Side-chain replacements in a minibinder against ATP synthase protein MI25

The target was ATP synthase protein MI25 from Rhodocollybia butyracea, possibly a single domain of it: MDHAIMNLFIFVLNHIQESVPDSLLMEAKASVILAGTLLAIYFMTRHFHAAALSVPLEDADPHAVERHRQISLREIEISRREDGLAFDELIFTHQKMARFFQRRAAQQMRETAELEKQRDMILRN

The starting design was a 63-residue minibinder: MSREELEFAIAIFEIGLAMARELKAEKEAEGTEESKEEAEELQSEIEGFQFLLRFYRRQLARL

Folding the sequences together gives this model.
């Protein structure tokens, strides 16, 4: 995993709630949240891909291969039963939430631009 | 998924859930028919965030 990218995202996330409103910070905050959602999709996709393949690092040992396969199949089945989910439903719901963040970011950009216009009008007097 | 990856996803969707709940409360306070429809759509989005948080929290508990 690229620790530098993940550390940067965690750093920005931790500062969002402390956030100091600057116009540039508002755009960066919205972009970071959207990128974080896409990264969460990547982590989940990697998780399901690895579980489906179940290829052990010890390819020469058939006992180890079979144990990893059985564990992976059991984990997939438990996850499906407890979550009531197919992989497609998870992906669809992630995309819905990414669209929510996109709409929210666009609204924030419009509000910021309107406030800057009002401030500029006031300052010209 | 690693603990760090799960905690990252949970943090993202907790922020989204808080944003959706706050916006829903604002729309309900407006009291127009348009804002009521928006609040219902926001309730669906809140349920989406809760669904994803349930999944990720469950994965974290299995570590």
């Amino acid at each position: 995993m690229d620790h530098a990218i993940m550390n940067l995202f965690i750093f920005v996330l931790n500062h969002i709630q402390e956030s100091v409103p600057d116009s540039l910070l508002m755009e960066a905050k919205a972009s970071v949240i959207l990128a974080g959602t896409l990264l969460a999709i990547y982590f989940m996709t990697r998780h399901f891909h690895a579980a489906a393949l179940s290829v052990p690092l010890e390819d020469a040992d058939p006992h180890a291969v079979e144990r990893h396969r059985q564990i992976s199949l059991r984990e997939i089945e438990i996850s499906r039963r407890e979550d009531g989910l197919a992989f497609d439903e998870l992906i669809f719901t992630h995309q819905k939430m990414a669209r929510f963040f996109q709409r929210r970011a666009a609204q924030q950009m419009r509000e910021t631009a309107e406030l800057e216009k009002q401030r500029d009008m006031i300052l010209r007097n | 998924m690693s603990r760090e990856e799960l905690e990252f996803a949970i943090a993202i969707f907790e922020i989204g859930l808080a944003m959706a709940r706050e916006l829903k409360a604002e729309k309900e306070a407006e009291g127009t028919e348009e804002s009521k429809e928006e609040a219902e759509e926001l309730q669906s989005e809140i349920e989406g965030f809760q669904f994803l948080l349930r999944f990720y929290r469950r994965q974290l508990a299995r570590l």

The site was helical. The binder's first helix lay along a largely nonpolar stretch of the target that included Phe9, Leu13, Ile33, Gly36 and Phe43, while its second helix covered the target's Leu90, Thr93, Met97 and Phe100. Charged target residues, among them Arg46, Asp83 and Arg103, also took part. All structures and changes in binding described here were computed, and none was measured. Each round altered the current lead, initially the starting design, and was judged against it.

Round 1. G16F+R54Y changed both binder helices. Gly16 had grazed the target's Phe100 and Phe101, and Arg54 had just reached its Asp83. With the pair in place, the binder was predicted to underperform the current lead. No reliable binding arrangement emerged. A ring may not have fitted the space left by glycine, but the tyrosine could also have been responsible.

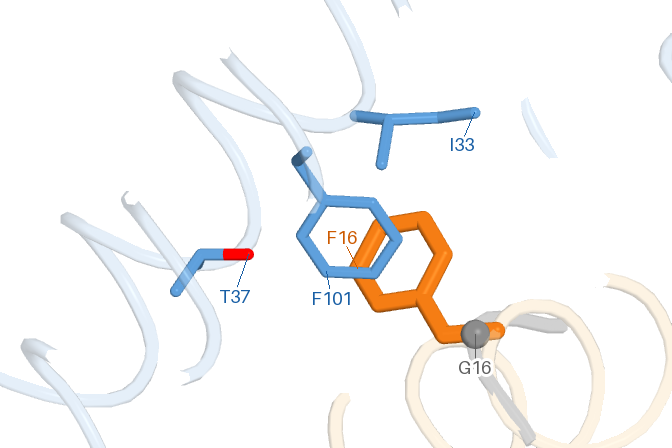
G16F, with the variant overlaid on the earlier design's pose near target Ile33, Thr37 and Phe101; old side chains are gray, new ones orange and target residues blue. These views use one predicted model apiece and draw its polar contacts as dashes; only those that persist from model to model count as bonds in the text.

Round 2. E45A shortened a second-helix glutamate that had rested against the target's Met97 and Phe100 and formed a salt bridge with its Arg103. Once alanine was in the sequence, predicted affinity was far higher, and the variant became the current lead. Ala45 kept only the Met97 contact. The binder shifted, its Ala20 reaching Met97 and its Phe13 trading the target's Thr37 and His94 for Leu90. Holding a long, charged side chain against nonpolar surface had probably cost more than the salt bridge repaid.

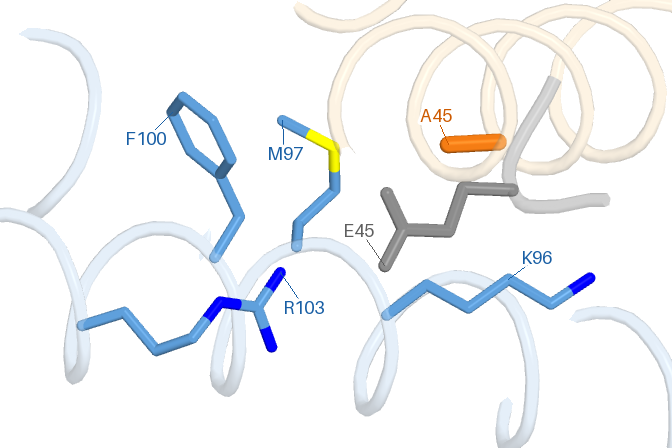
E45A beside target Lys96, Met97, Phe100 and Arg103.

Round 3. E38D trimmed a methylene from binder Glu38, which had leaned on the target's Phe100. The replacement was predicted to leave complex formation essentially unaffected and was not kept. Asp38 retained that contact and added a salt bridge to the target's Arg103, while binder Tyr56 lost touch with target Met44. Exposed ion pairs often yield little, because water already solvates both charges well.

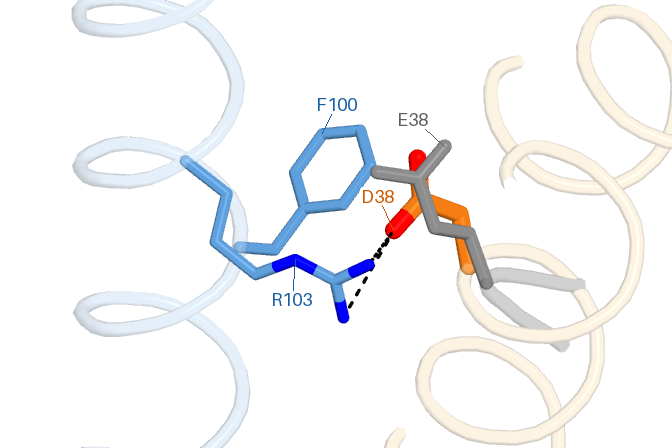
E38D beside target Phe100 and Arg103.

Round 4. E41Q removed the charge from binder Glu41, a salt-bridge partner of the target's Arg103. The computed verdict was that it mattered little, and the current lead stood. Gln41 hydrogen-bonded to the same arginine, suggesting that a neutral polar partner sufficed.

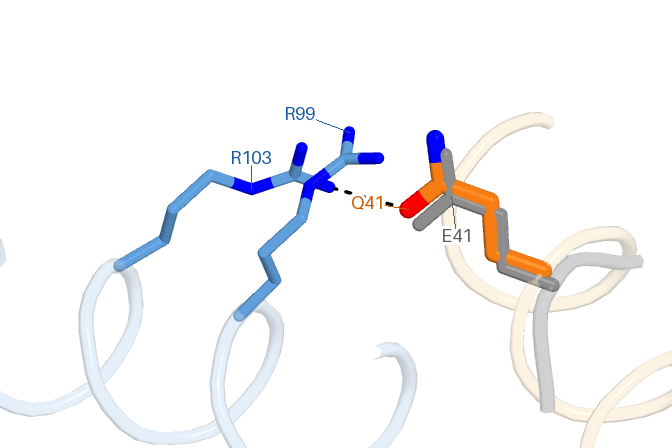
E41Q beside target Arg99 and Arg103.

Round 5. A20Y enlarged a first-helix alanine that had touched the target's Met97. The variant behaved in the model as a severely compromised binder. Tyr20 reached both Met97 and Phe101, but other binder residues lost target contacts: Met19 with Ile33, Lys27 with Phe100, and Leu42 with Met97. Lys27 also came near the like-charged target Arg104. The ring apparently won its own contact at its neighbors' expense.

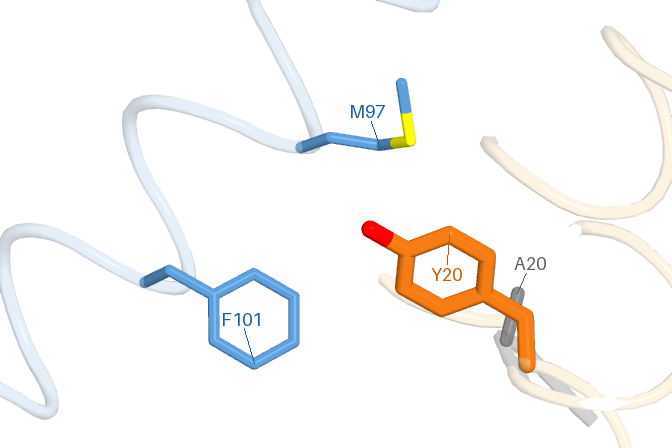
A20Y beside target Met97 and Phe101.

Round 6. L23T+E38K altered two binder residues that had met the target's Phe100, with Leu23 also touching its Met26 and Phe101. With both replacements, the modelled complex seemed far more loosely bound. The binder could not be placed with confidence. Threonine may have covered the nonpolar patch poorly, or lysine may have been repelled by the target's Arg103; the round could not separate these effects.

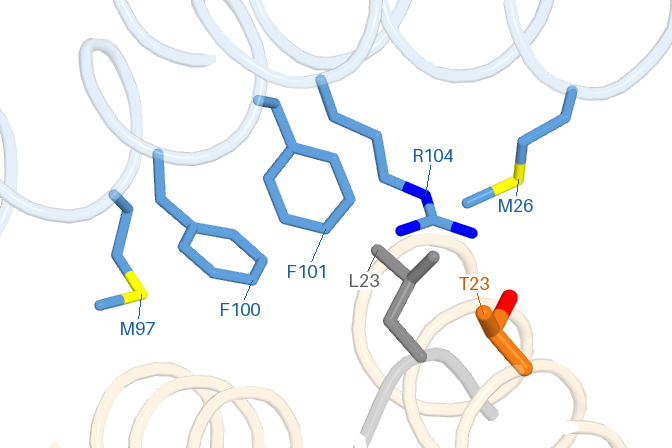
L23T beside target Met26, Met97, Phe100, Phe101 and Arg104.

Round 7. E22L+F51A replaced binder Glu22, which had brushed the target's Met26, and binder Phe51, which had lain against its Ala86 and Glu89. This binder was predicted to fall far short of the current lead. Its position on the target was uncertain. Loss of the aromatic ring was a plausible cause, although neither replacement was tested alone.

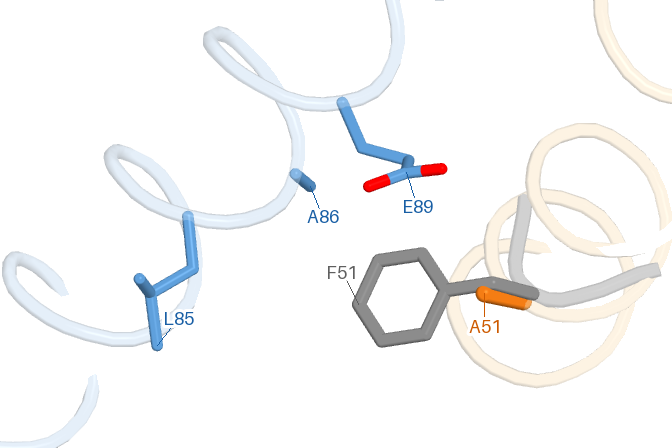
F51A beside target Leu85, Ala86 and Glu89.

Round 8. L42Q put an amide in place of a second-helix leucine that had nestled against the target's Met97 and Phe100. With glutamine in the sequence, expected affinity was much lower. Gln42 only skimmed Phe100, the binder moved, and its Met19 left the target's Met26 and Ile33. The methionine and aromatic ring evidently called for a nonpolar partner.

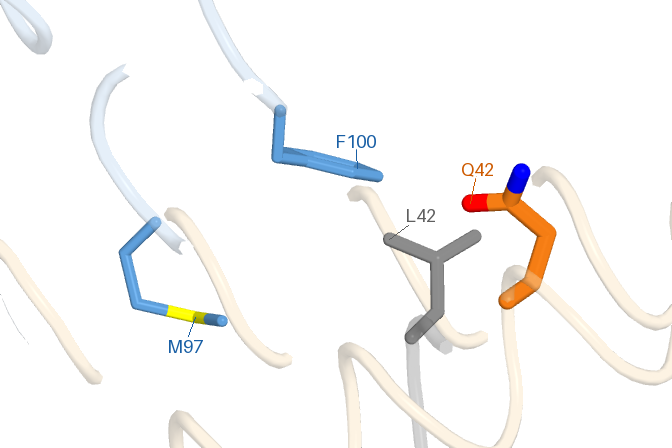
L42Q beside target Met97 and Phe100.

Round 9. L52A cut back binder Leu52, which had contacted the target's Glu89 and Leu90. The replacement was predicted to strongly disfavor complex formation. Ala52 reached only Leu90. Binder Tyr56 gained a contact with that leucine, and binder Phe13 with target Thr37, but these apparently could not make up for the lost nonpolar bulk.

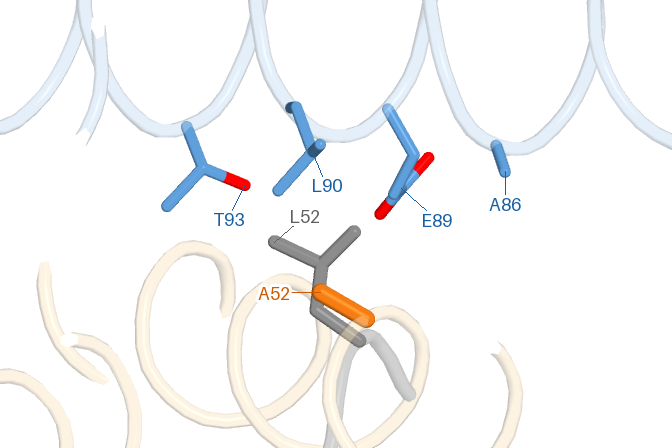
L52A beside target Ala86, Glu89, Leu90 and Thr93.

Round 10. E22Q neutralized binder Glu22, which had sat at the fringe of the target's Met26. The calculation judged it inconsequential, and it was not retained. Gln22 made the same glancing contact, so the charge probably contributed little in this design.

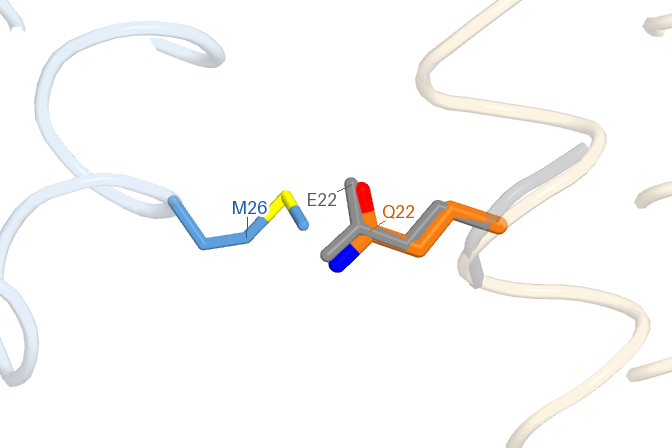
E22Q beside target Met26.

Round 11. R62Y replaced an arginine near the binder's C-terminus that had had only a marginal contact with the target's Glu82. The variant was predicted to behave much like the current lead, which stayed in place. Tyr62 found no lasting partner on the target, consistent with a position at the very edge of the site.

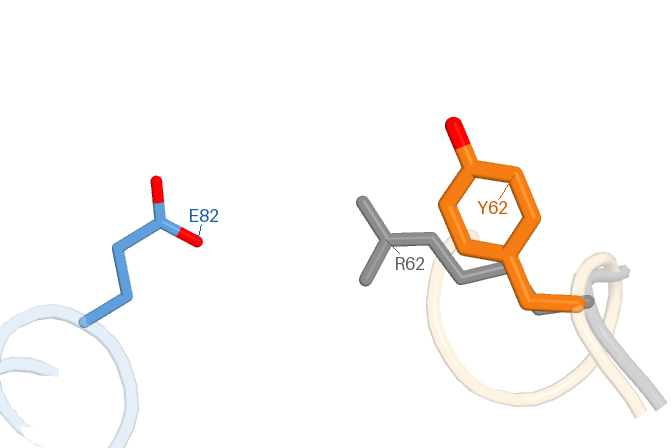
R62Y beside target Glu82.

Round 12. E38Y introduced a ring where binder Glu38 had met the target's Phe100. With tyrosine there, the predicted complex seemed much more weakly held. No dependable docking was obtained, so contacts could not explain the result. Since aspartate had been tolerated, either the added bulk or the lost negative charge near target Arg103 may have mattered.

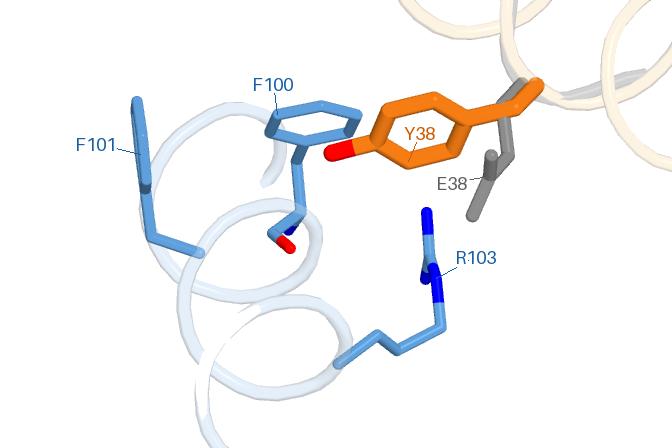
E38Y, with the variant overlaid on the earlier design's pose near target Phe100, Phe101 and Arg103.

Round 13. I12K+K27E changed two first-helix residues: Ile12 had lain over the target's Gly36, and Lys27 against its Phe100. With these replacements, the binder was predicted to underperform the current lead by a wide margin. The model settled on no trustworthy arrangement. Burying a lysine against nonpolar surface would be costly, but the charge reversal at position 27 could not be excluded as a cause.

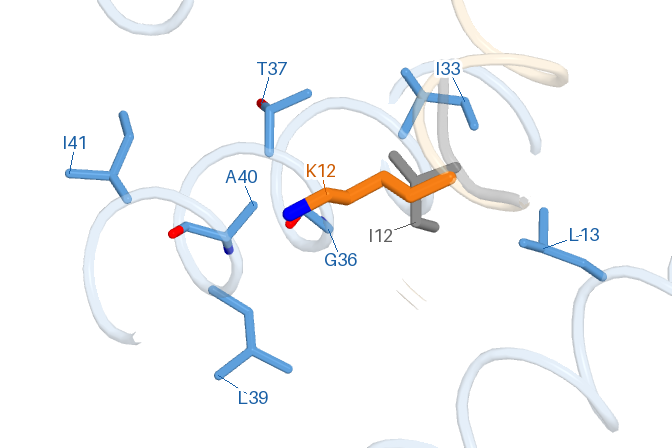
I12K, with the variant overlaid on the earlier design's pose near target Leu13, Ile33, Gly36, Thr37, Leu39, Ala40 and Ile41.

Round 14. A45S+Q59R altered binder Ala45, which had touched the target's Met97, and binder Gln59, which had had no steady partner. Once both were in the sequence, predicted affinity was higher, and the variant became the current lead. Ser45 stayed against Met97. Arg59 hydrogen-bonded to the target's Ser79, including its backbone, and formed salt bridges with its Glu82 and Asp83. Pairing arginine with this acidic patch offered a plausible explanation, though the serine's share remained unknown.

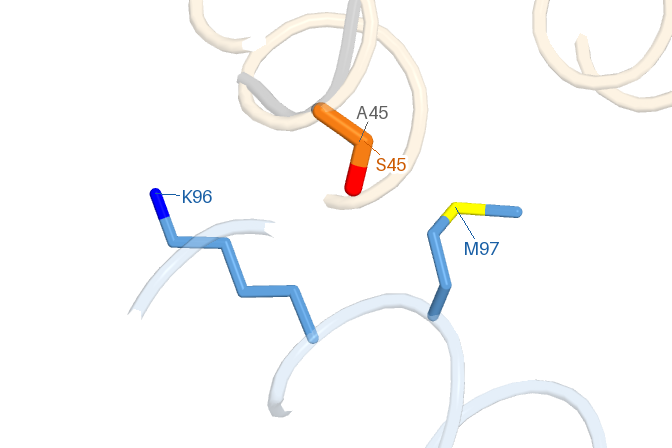
A45S beside target Lys96 and Met97.

Round 15. E38D was tried on the new current lead, in which binder Glu38 still rested on the target's Phe100. It again was predicted to make little difference to complex formation and was set aside. Asp38 kept that contact and bridged to the target's Arg103, and binder Ile12 reached target Ile33. As in round 3, the two acids appeared interchangeable.

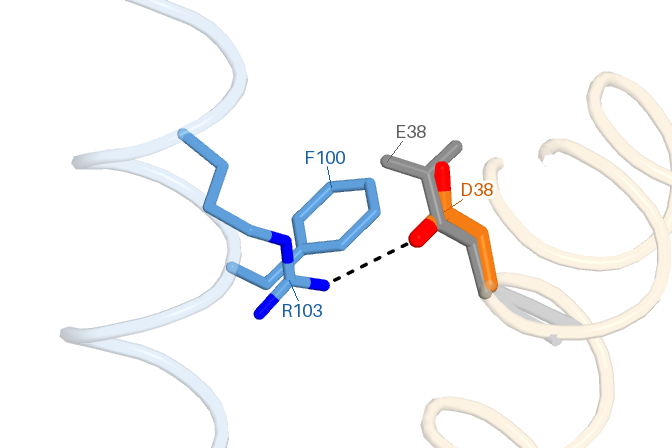
E38D beside target Phe100 and Arg103.

Round 16. I15A shrank a first-helix isoleucine that had sat against the target's Leu13 and Ile33. The computed verdict was beneficial, and the variant became the current lead. Ala15 kept both contacts. Binder Ile12 and Phe13 now reached the target's Thr37, and binder Glu22 formed a salt bridge with its Lys29, which binder Met19 no longer touched. The smaller side chain probably let the helix seat more snugly, and alanine's high helix propensity may have helped.

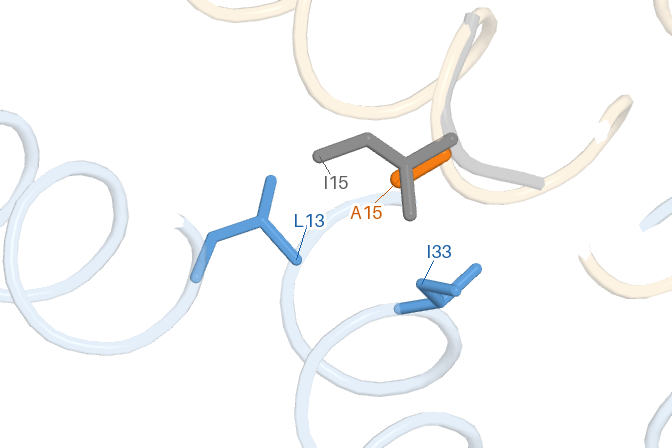
I15A beside target Leu13 and Ile33.

The best design overall came from round 16 and carried I15A+E45S+Q59R relative to the start: MSREELEFAIAIFEAGLAMARELKAEKEAEGTEESKEEAEELQSSIEGFQFLLRFYRRRLARL

Its interface was modelled with confidence, and it was predicted to bind far better than the starting design.

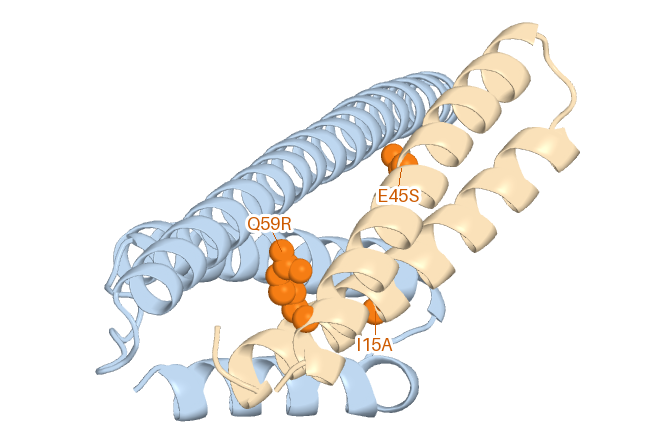
The whole final complex, with the target pale blue, the binder pale orange and the side chains that differ from the start as orange spheres.

For this target, the predictions favored a nonpolar interface with closely matched side-chain sizes. Binder Leu42 against target Met97 and Phe100, and binder Leu52 against target Glu89 and Leu90, had the clearest support as large nonpolar anchors. Binder Ile12, Leu23 and Phe51 also looked worth keeping, although they were changed only in pairs. Binder Phe8, Phe13 and Met19 lay in the interface but were never varied.

Small side chains were favored at binder position 15, facing target Leu13 and Ile33, and at positions 20 and 45, near target Met97. At the margins, the predictions supported Arg59 opposite target Glu82 and Asp83, with the caveat that it arrived alongside Ser45. They accepted either acid at binder position 38, glutamate or glutamine at 22 and 41, and arginine or tyrosine at 62. They argued against tyrosine at 20 or 38, a polar amide at 42, shortening Leu52, and keeping glutamate at 45 for the sake of its salt bridge.